# Substitutions in a minibinder against a UspA domain-containing protein

The target is a UspA domain-containing protein from Helicobacteraceae.

Target sequence: MKKLLFAIDDTEACERAAQYILDMFGKDADCTLTLIHVKPEFMLYGEAVLAAYDEIEMKEEEKAKLLTQKFSTFFTEKGINPFVVIKEGEPVEMVLEEAKDYNLLIIGSSENSFLNKIFASHQDDFIQKAPIPVLIVK

Starting minibinder sequence: MSAKEKRKAELVEESRILVKKFAKEVGAIFEKIHKGPTDELPKELRDAMAKYKADFKKIVREFKAAQ

In silico complex, binder last:
Amino acid sequence: MKKLLFAIDDTEACERAAQYILDMFGKDADCTLTLIHVKPEFMLYGEAVLAAYDEIEMKEEEKAKLLTQKFSTFFTEKGINPFVVIKEGEPVEMVLEEAKDYNLLIIGSSENSFLNKIFASHQDDFIQKAPIPVLIVK
Amino acid sequence: MSAKEKRKAELVEESRILVKKFAKEVGAIFEKIHKGPTDELPKELRDAMAKYKADFKKIVREFKAAQ
């Protein structure tokens, strides 16, 4: 059983990566697909933030729901039923920890993607700490 | 200034202190990463994030109660 982990974000590169997964693995009955999204840490403060906290958190939850629904719908319409994992925390750490239970981690490559956040802050650590092969789709 | 407004100002300052403290804690954890990988580092980061989130939500609850 090949267990695929796809780290999703709201980029065109991630849409291309979803299509690539479908093309390469879509007819492989020996594969499973899991979509992972990590909701960002809340790192804001101040009176306006405290007053609007519930609204901000609700909007972040809605964004996570819409993003995961978009990609899960893309796959289910093509006959693939992905598992969905939503985490909250530091995106790189959460994805690497989840990846330990999988065979391949798939990431889109764009300026605003999850991959660029990795390269901006943890480039050497990601390569050293990735517990499984990583496929980067442009 | 009313007691409610004074409490709200205190909670705003507490949120600032909490975010700065968390940023410093995360920086210290990442400094350990630069010195070499450890099995405990991912757990330490997860625990720090969980505590931070809980502490921030407590400030929010008290801020609502002060309105």

Every structure and outcome here comes from computational prediction, and none has been measured in an experiment.

## 1. Ser15→Met

Does the binder lose predicted affinity with Ser15→Met? Yes, it does, so the starting design stays. Ser15, in the binder's first helix, rests against target Leu50. With methionine there, the binder can no longer be placed reliably on the target. A plausible reading is that this spot has room for a small side chain but not a long one.

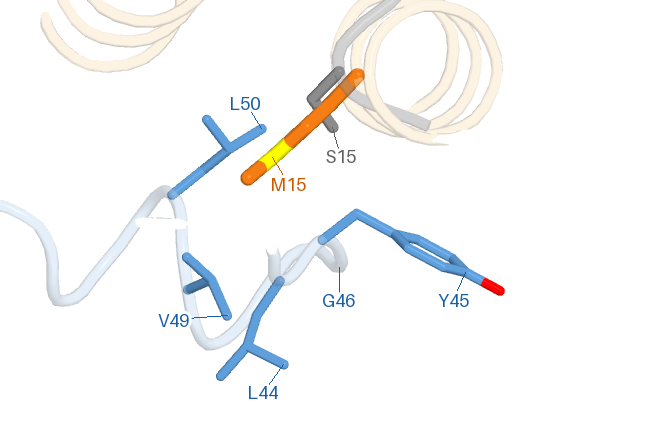
Binder Ser15→Met is shown with the old side chain in gray, the new one in orange and target residues, including Gly46 and Leu50, in blue. These views use one predicted model apiece and draw its polar contacts as dashes; some don't hold up in repeat predictions, and the text doesn't count them.

## 2. Arg46→Glu

How does Arg46→Glu rate as a change to predicted binding? It is most likely harmful, and arginine stays. Arg46, in the binder's second helix, has no stable partner at this stage, and the variant has no dependable binding mode, so contacts do not explain the loss. One possibility is repulsion between the new negative charge and nearby target Glu93 and Glu97.

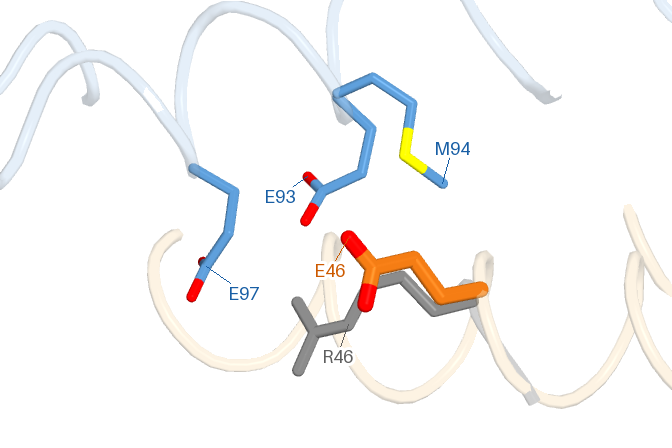
Binder Arg46→Glu is overlaid on the earlier design's pose, near target Glu93, Met94 and Glu97.

## 3. Pro42→Tyr and Met49→Tyr

Is a binder with Pro42→Tyr and Met49→Tyr at least as good as the best design so far? Yes, it is predicted to be better, and both substitutions carry forward. In the binder's second helix, Pro42 only grazes target Glu97, whereas Tyr42 lies against target Glu93, Glu97 and Lys100. Binder Met49 brushes target Glu41 and Gly89, while Tyr49 settles onto both and onto Glu90.

Broad rings probably cover the carbon stems of these charged side chains well, and removing a proline may steady the helix. The gain cannot be assigned to either substitution alone.

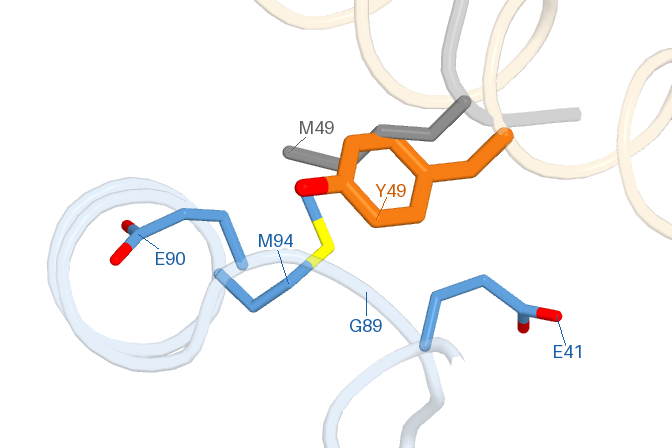
Binder Met49→Tyr is shown with target Glu41, Gly89, Glu90 and Met94.

## 4. Phe22→Asn and His34→Met

Do Phe22→Asn and His34→Met cost the binder affinity? Yes, predicted affinity falls, and neither is kept. In the binder's first helix, Asn22 still meets target Met43, as phenylalanine does. Binder Met34 retains the backbone hydrogen bond to target Lys129 and adds packing there and on Asp125. The contacts show no obvious loss, though a small polar amide may be a poorer partner for methionine than an aromatic ring is.

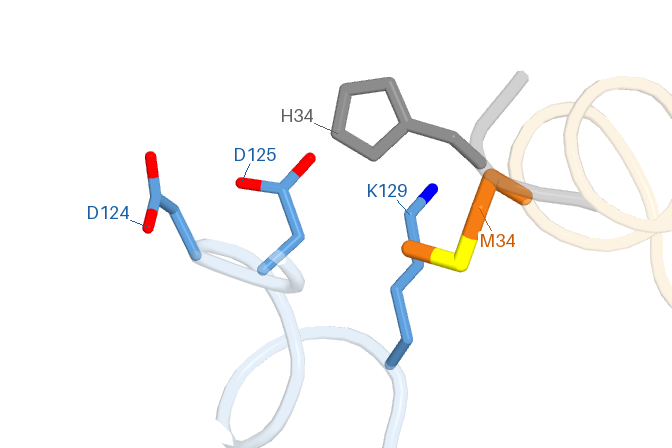
Binder His34→Met appears beside target Asp124, Asp125 and Lys129.

## 5. Arg16→Trp and Lys53→Ala

How do Arg16→Trp and Lys53→Ala rate for binding? They are predicted to be very harmful, and both are dropped. Arg16, in the binder's first helix, leans on target Tyr45, while Lys53, in its second, forms salt bridges with target Glu57 and Glu88. The variant yields no trustworthy complex. Removing a positive charge between acidic residues is a likely cost, but the bulky tryptophan may contribute too.

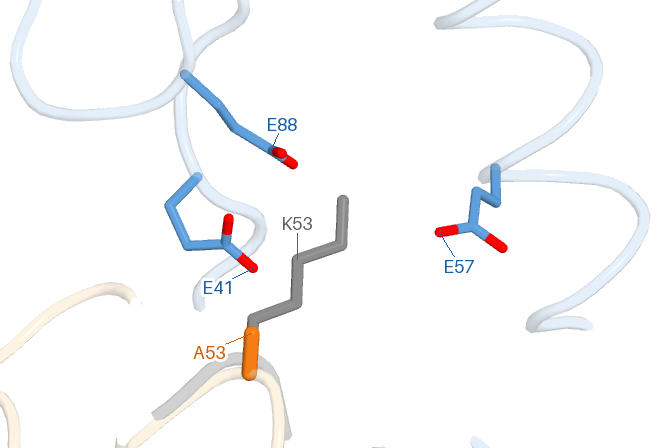
Binder Lys53→Ala is overlaid on the earlier design's pose, with target Glu41, Glu57 and Glu88.

## 6. Phe22→Tyr

Does Phe22→Tyr clear the bar set by the best design so far? Yes, it surpasses it by a wide margin in the prediction and is carried forward. Binder Phe22 packs against target Met43. Tyrosine keeps that contact, extends the packing to target Glu41 and hydrogen-bonds to it. The ring appears to suit the methionine while the hydroxyl serves the carboxylate.

Other hydrogen bonds appear as well, from binder Ser15 to the backbone of target Gly46, and from binder Tyr49 to target Glu88 and the Phe42 backbone. Although Tyr49 leaves target Gly89 and Glu90, the added hydroxyl may help both helices seat better.

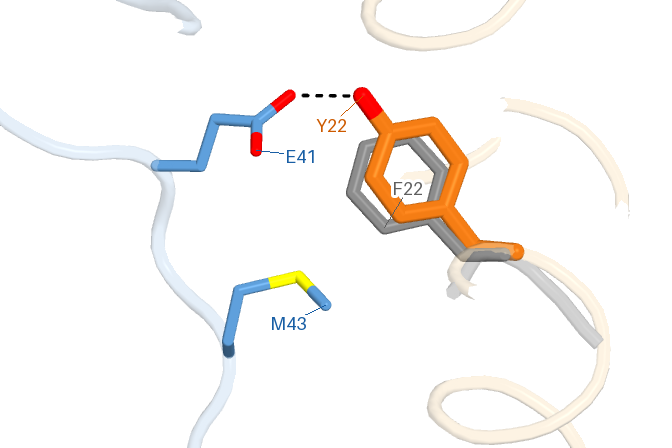
Binder Phe22→Tyr is shown with target Glu41 and Met43.

## 7. Lys20→Glu and Tyr52→Asn

Does the variant with Lys20→Glu and Tyr52→Asn lose affinity? Yes, modelled affinity drops, and the pair is set aside. Lys20, in the binder's first helix, lies against target Tyr45. Tyr52, in its second, packs against target Phe42 and hydrogen-bonds to that residue's backbone. Both shorter replacements hardly reach these partners. Thinner coverage of the target loop may explain the loss, though the share of each substitution is unknown.

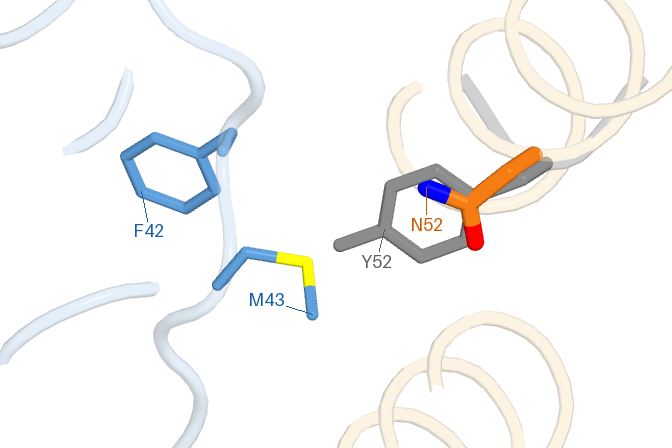
Binder Tyr52→Asn appears next to target Phe42 and Met43.

## 8. Arg16→Trp and Tyr22→His

How should Arg16→Trp with Tyr22→His be rated? The pair is most likely very harmful to computed binding and is not kept. Local contacts offer little explanation: binder Trp16 still meets target Tyr45, and binder His22 preserves the packing on target Glu41 and Met43 and the hydrogen bond to Glu41. However, the hydrogen bonds gained by binder Ser15 and Tyr49 in step 6 disappear, which suggests a less favorable fit across the interface.

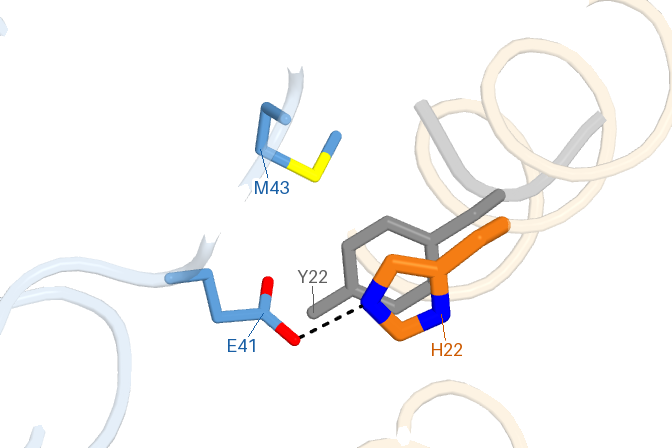
Binder Tyr22→His is drawn with target Glu41 and Met43.

## 9. Val26→Ala and Phe30→Val

Do Val26→Ala and Phe30→Val measure up to the best design so far? Yes, they are predicted to surpass it, and both carry forward. In the binder's first helix, residue 26 only skims target Glu41 before and after. Binder Phe30 contacts target Glu90 and Glu93, while valine keeps only Glu93. Binder Arg46 also takes over from Leu45 against target Met94. The contacts do not clearly explain the gain, although less bulk on this face may let the binder settle more comfortably.

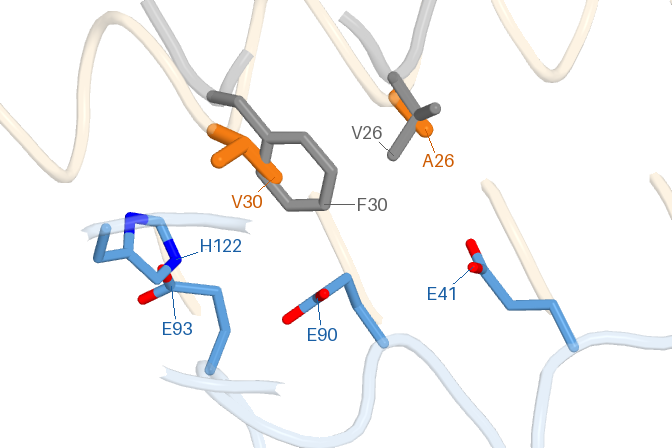
Binder Phe30→Val and Val26→Ala are shown with target Glu41, Glu90, Glu93 and His122.

## 10. Lys21→Ala and Pro37→Ala

Is affinity lost with Lys21→Ala and Pro37→Ala? No, predicted affinity is about the same, and without a gain the best design so far stays. Binder Lys21 sits in the first helix and Pro37 in the loop between the helices. Neither position engages the target consistently before or after, which probably explains the tolerance.

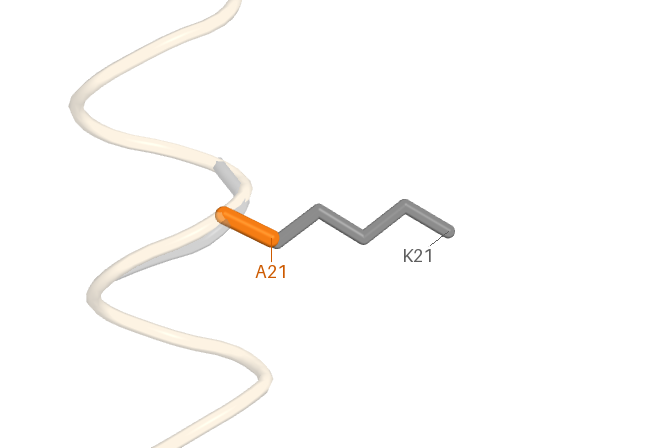
Binder Lys21→Ala is shown with no target residue close enough to draw.

## 11. Tyr52→Phe and Phe56→Arg

How do Tyr52→Phe and Phe56→Arg rate as modifications? They are predicted to harm binding severely, and neither stays. Without its hydroxyl, binder residue 52 loses the hydrogen bond to the backbone of target Phe42 and rests on Met43 instead.

Phe56, in the binder's second helix, nestles among target Phe42, Leu50 and Tyr53. Arginine gains a hydrogen bond to the Phe42 backbone but gives up Leu50. Placing a charge in this hydrophobic patch is a plausible cost, though this step does not isolate it.

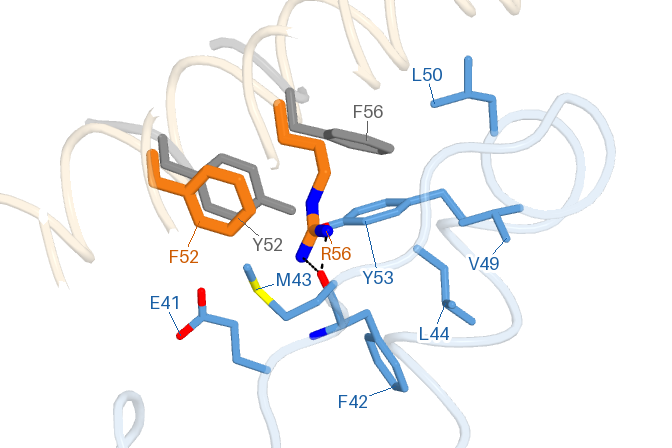
Binder Phe56→Arg and Tyr52→Phe appear among target residues including Phe42, Met43, Leu50 and Tyr53.

## 12. Arg16→Thr and Tyr49→Lys

Does a binder with Arg16→Thr and Tyr49→Lys match the best design so far? No, it falls far short in the prediction and is discarded. Binder Thr16 maintains contact with target Tyr45. Binder Tyr49 spans target Glu41 and Glu88, hydrogen-bonding to Glu88 and the Phe42 backbone, whereas lysine holds only Glu88, through packing and a bond to its backbone. A complementary charge may be no replacement for a ring that bridges loop and strand, but the threonine could also matter.

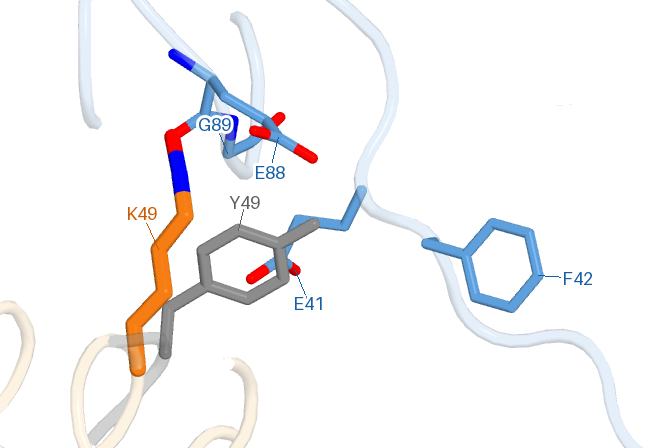
Binder Tyr49→Lys is shown with target Glu41, Phe42, Glu88 and Gly89.

## 13. Thr38→Glu and Tyr52→Met

Do Thr38→Glu and Tyr52→Met weaken binding? No, computed affinity is roughly preserved, and the best design so far is unchanged. Binder loop residue 38 has no lasting target contact in either form. Binder Met52 gives up tyrosine's hydrogen bond to the backbone of target Phe42 and scarcely touches it, while binder Phe56 picks up target Leu44 and Val49. That bond therefore seems dispensable, perhaps because the extra packing compensates.

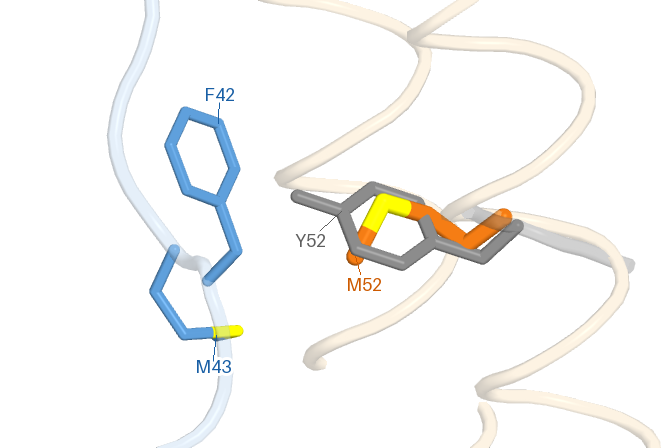
Binder Tyr52→Met is drawn beside target Phe42 and Met43.

## 14. His34→Arg and Ala54→Lys

What rating do His34→Arg and Ala54→Lys earn? They are most likely neutral for predicted binding and are not adopted. Binder His34 now hydrogen-bonds to target Glu93 and lies against His122. Arginine loses these contacts but keeps the backbone hydrogen bond to target Lys129, so the histidine side chain appears to add little. Residue 54, in the binder's second helix, finds no regular partner as alanine or lysine.

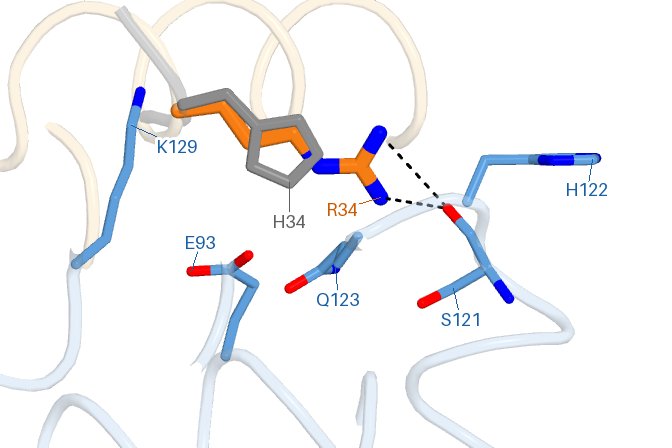
Binder His34→Arg appears with target residues including Glu93, His122 and Lys129.

## 15. Ala23→Tyr and Phe56→Leu

Do Ala23→Tyr and Phe56→Leu reach the standard of the best design so far? No, the variant is predicted to fall short and is left behind. In the binder's first helix, Tyr23 turns a glancing contact with target Met43 into fuller packing. Binder Leu56 keeps target Phe42 and Tyr53 but misses Leu50, as arginine does in step 11. Spanning this patch may take a broad ring, although crowding by the new tyrosine cannot be excluded.

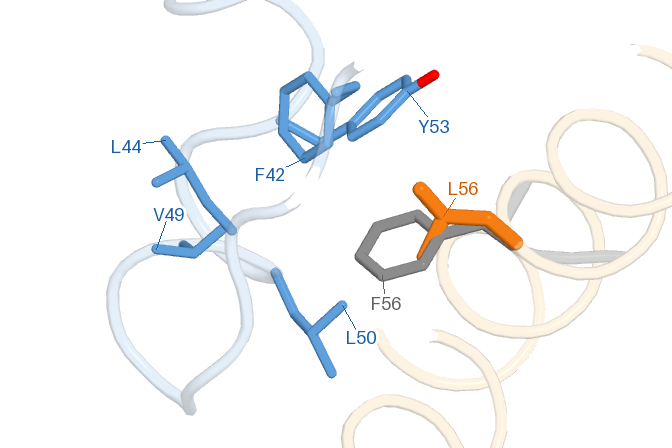
Binder Phe56→Leu is shown with target Phe42, Leu44, Val49, Leu50 and Tyr53.

## 16. Lys57→Trp

Does the Lys57→Trp variant lose affinity for the target? Yes, the predicted loss is large, so lysine stays. Lys57, in the binder's second helix, lies along target Tyr53 and in some designs forms a salt bridge with target Glu57. With tryptophan, the binder's position becomes uncertain. A rigid, uncharged ring system may fit poorly where a flexible, positive chain lies close to acidic residues.

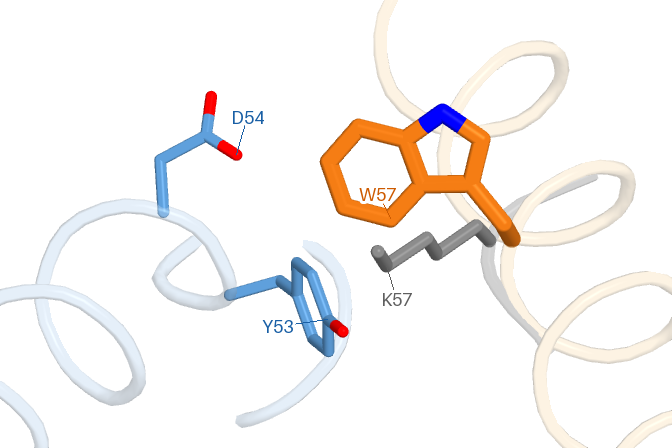
Binder Lys57→Trp is overlaid on the earlier design's pose, beside target Tyr53 and Asp54.

## 17. Tyr22→Val

How does Tyr22→Val rate for modelled binding? It is most likely harmful, and tyrosine is retained. Binder Val22 still touches target Met43 but loses both the packing and the hydrogen bond with Glu41. Binder Tyr49 also trades its hydrogen bonds to target Phe42 and Glu88 for a bond to Glu90. Together with step 6, this suggests that tyrosine at 22 supports its neighbor's contacts as well as making its own.

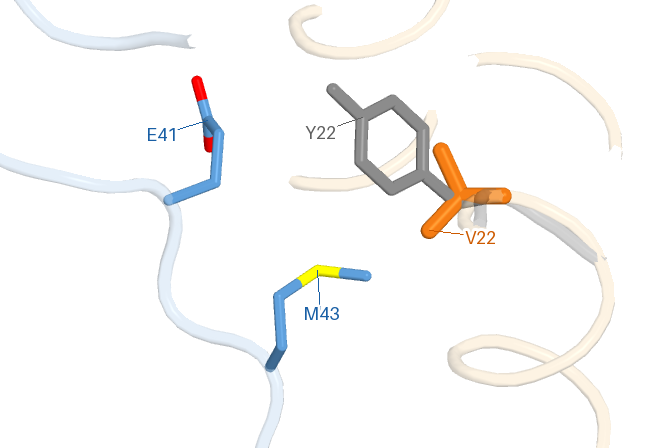
Binder Tyr22→Val appears with target Glu41 and Met43.

## 18. Arg16→Leu and Val60→Met

Is the variant with Arg16→Leu and Val60→Met as good as the best design so far? No, it is predicted to be far worse, and neither substitution is kept. Binder Arg16 rests on target Tyr45, and Val60, in the binder's second helix, on target Tyr53. No reliable arrangement emerges for the variant, so its contacts are unknown. Methionine may crowd Tyr53, leucine may suit the Tyr45 ring less well than arginine, or both.

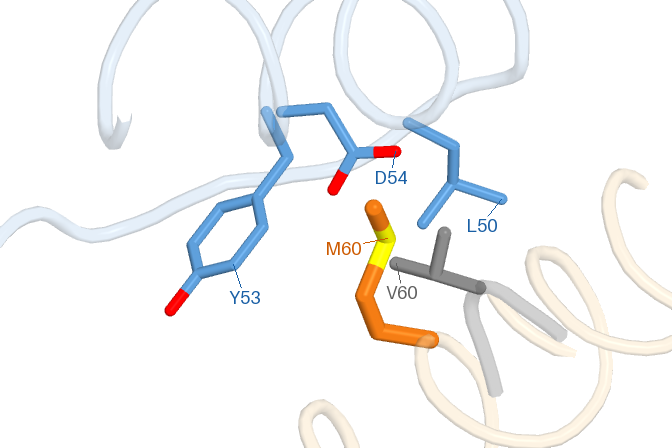
Binder Val60→Met is shown with target Leu50, Tyr53 and Asp54.

## The resulting design and the target's preferences

The best design overall comes from step 9. It carries Phe22→Tyr, Val26→Ala, Phe30→Val, Pro42→Tyr and Met49→Tyr, has a confidently modelled interface, and is predicted to bind far better than the start.

Final sequence: MSAKEKRKAELVEESRILVKKYAKEAGAIVEKIHKGPTDELYKELRDAYAKYKADFKKIVREFKAAQ

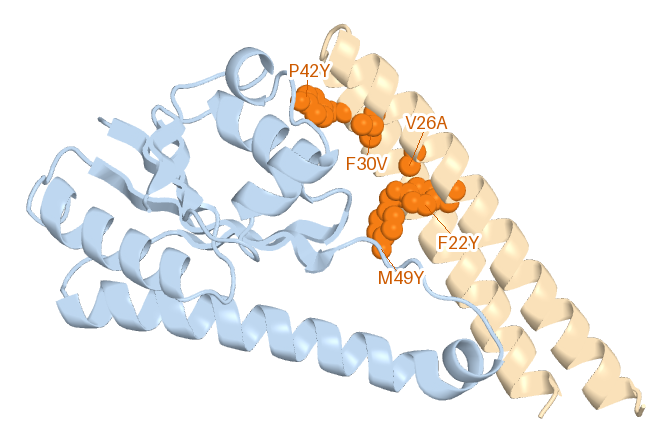
The whole final complex is shown with the target in pale blue, the binder in pale orange and the side chains that differ from the start as orange spheres.

The predictions favor a binder that grips the target loop from Glu41 to Gly46 with rings that can also hydrogen-bond. The clearest case is binder Tyr22, which outperforms both phenylalanine and valine in single substitutions. Binder Tyr49 links the same loop to target Glu88, though its support comes from paired substitutions.

Against the target's hydrophobic Phe42, Leu50 and Tyr53, the favored design places Phe56, with a small serine at 15 and a compact valine at 60. Binder Val12, Val19, Ile59 and Phe63 add packing along this loop and helix but are untested. Every variant that replaces binder Arg16, over target Tyr45, fares far worse, always alongside another substitution.

The surrounding target surface is acidic, and the predictions favor keeping binder Arg46, Lys53 and Lys57. In the final model, Arg46 pairs with target Glu97, and Lys53 with target Glu57 and Glu88. Tyrosine at binder position 42 and smaller residues at 26 and 30 belong to favorable pairs, while positions 21, 34, 37, 38 and 54 tolerate some change, and 52 accepts methionine.

The predictions argue against methionine at binder position 15, a negative charge at 46 and tryptophan at 57. With less certainty about the individual cause, they also argue against removing the ring at 49 or 56 or the charge at 53.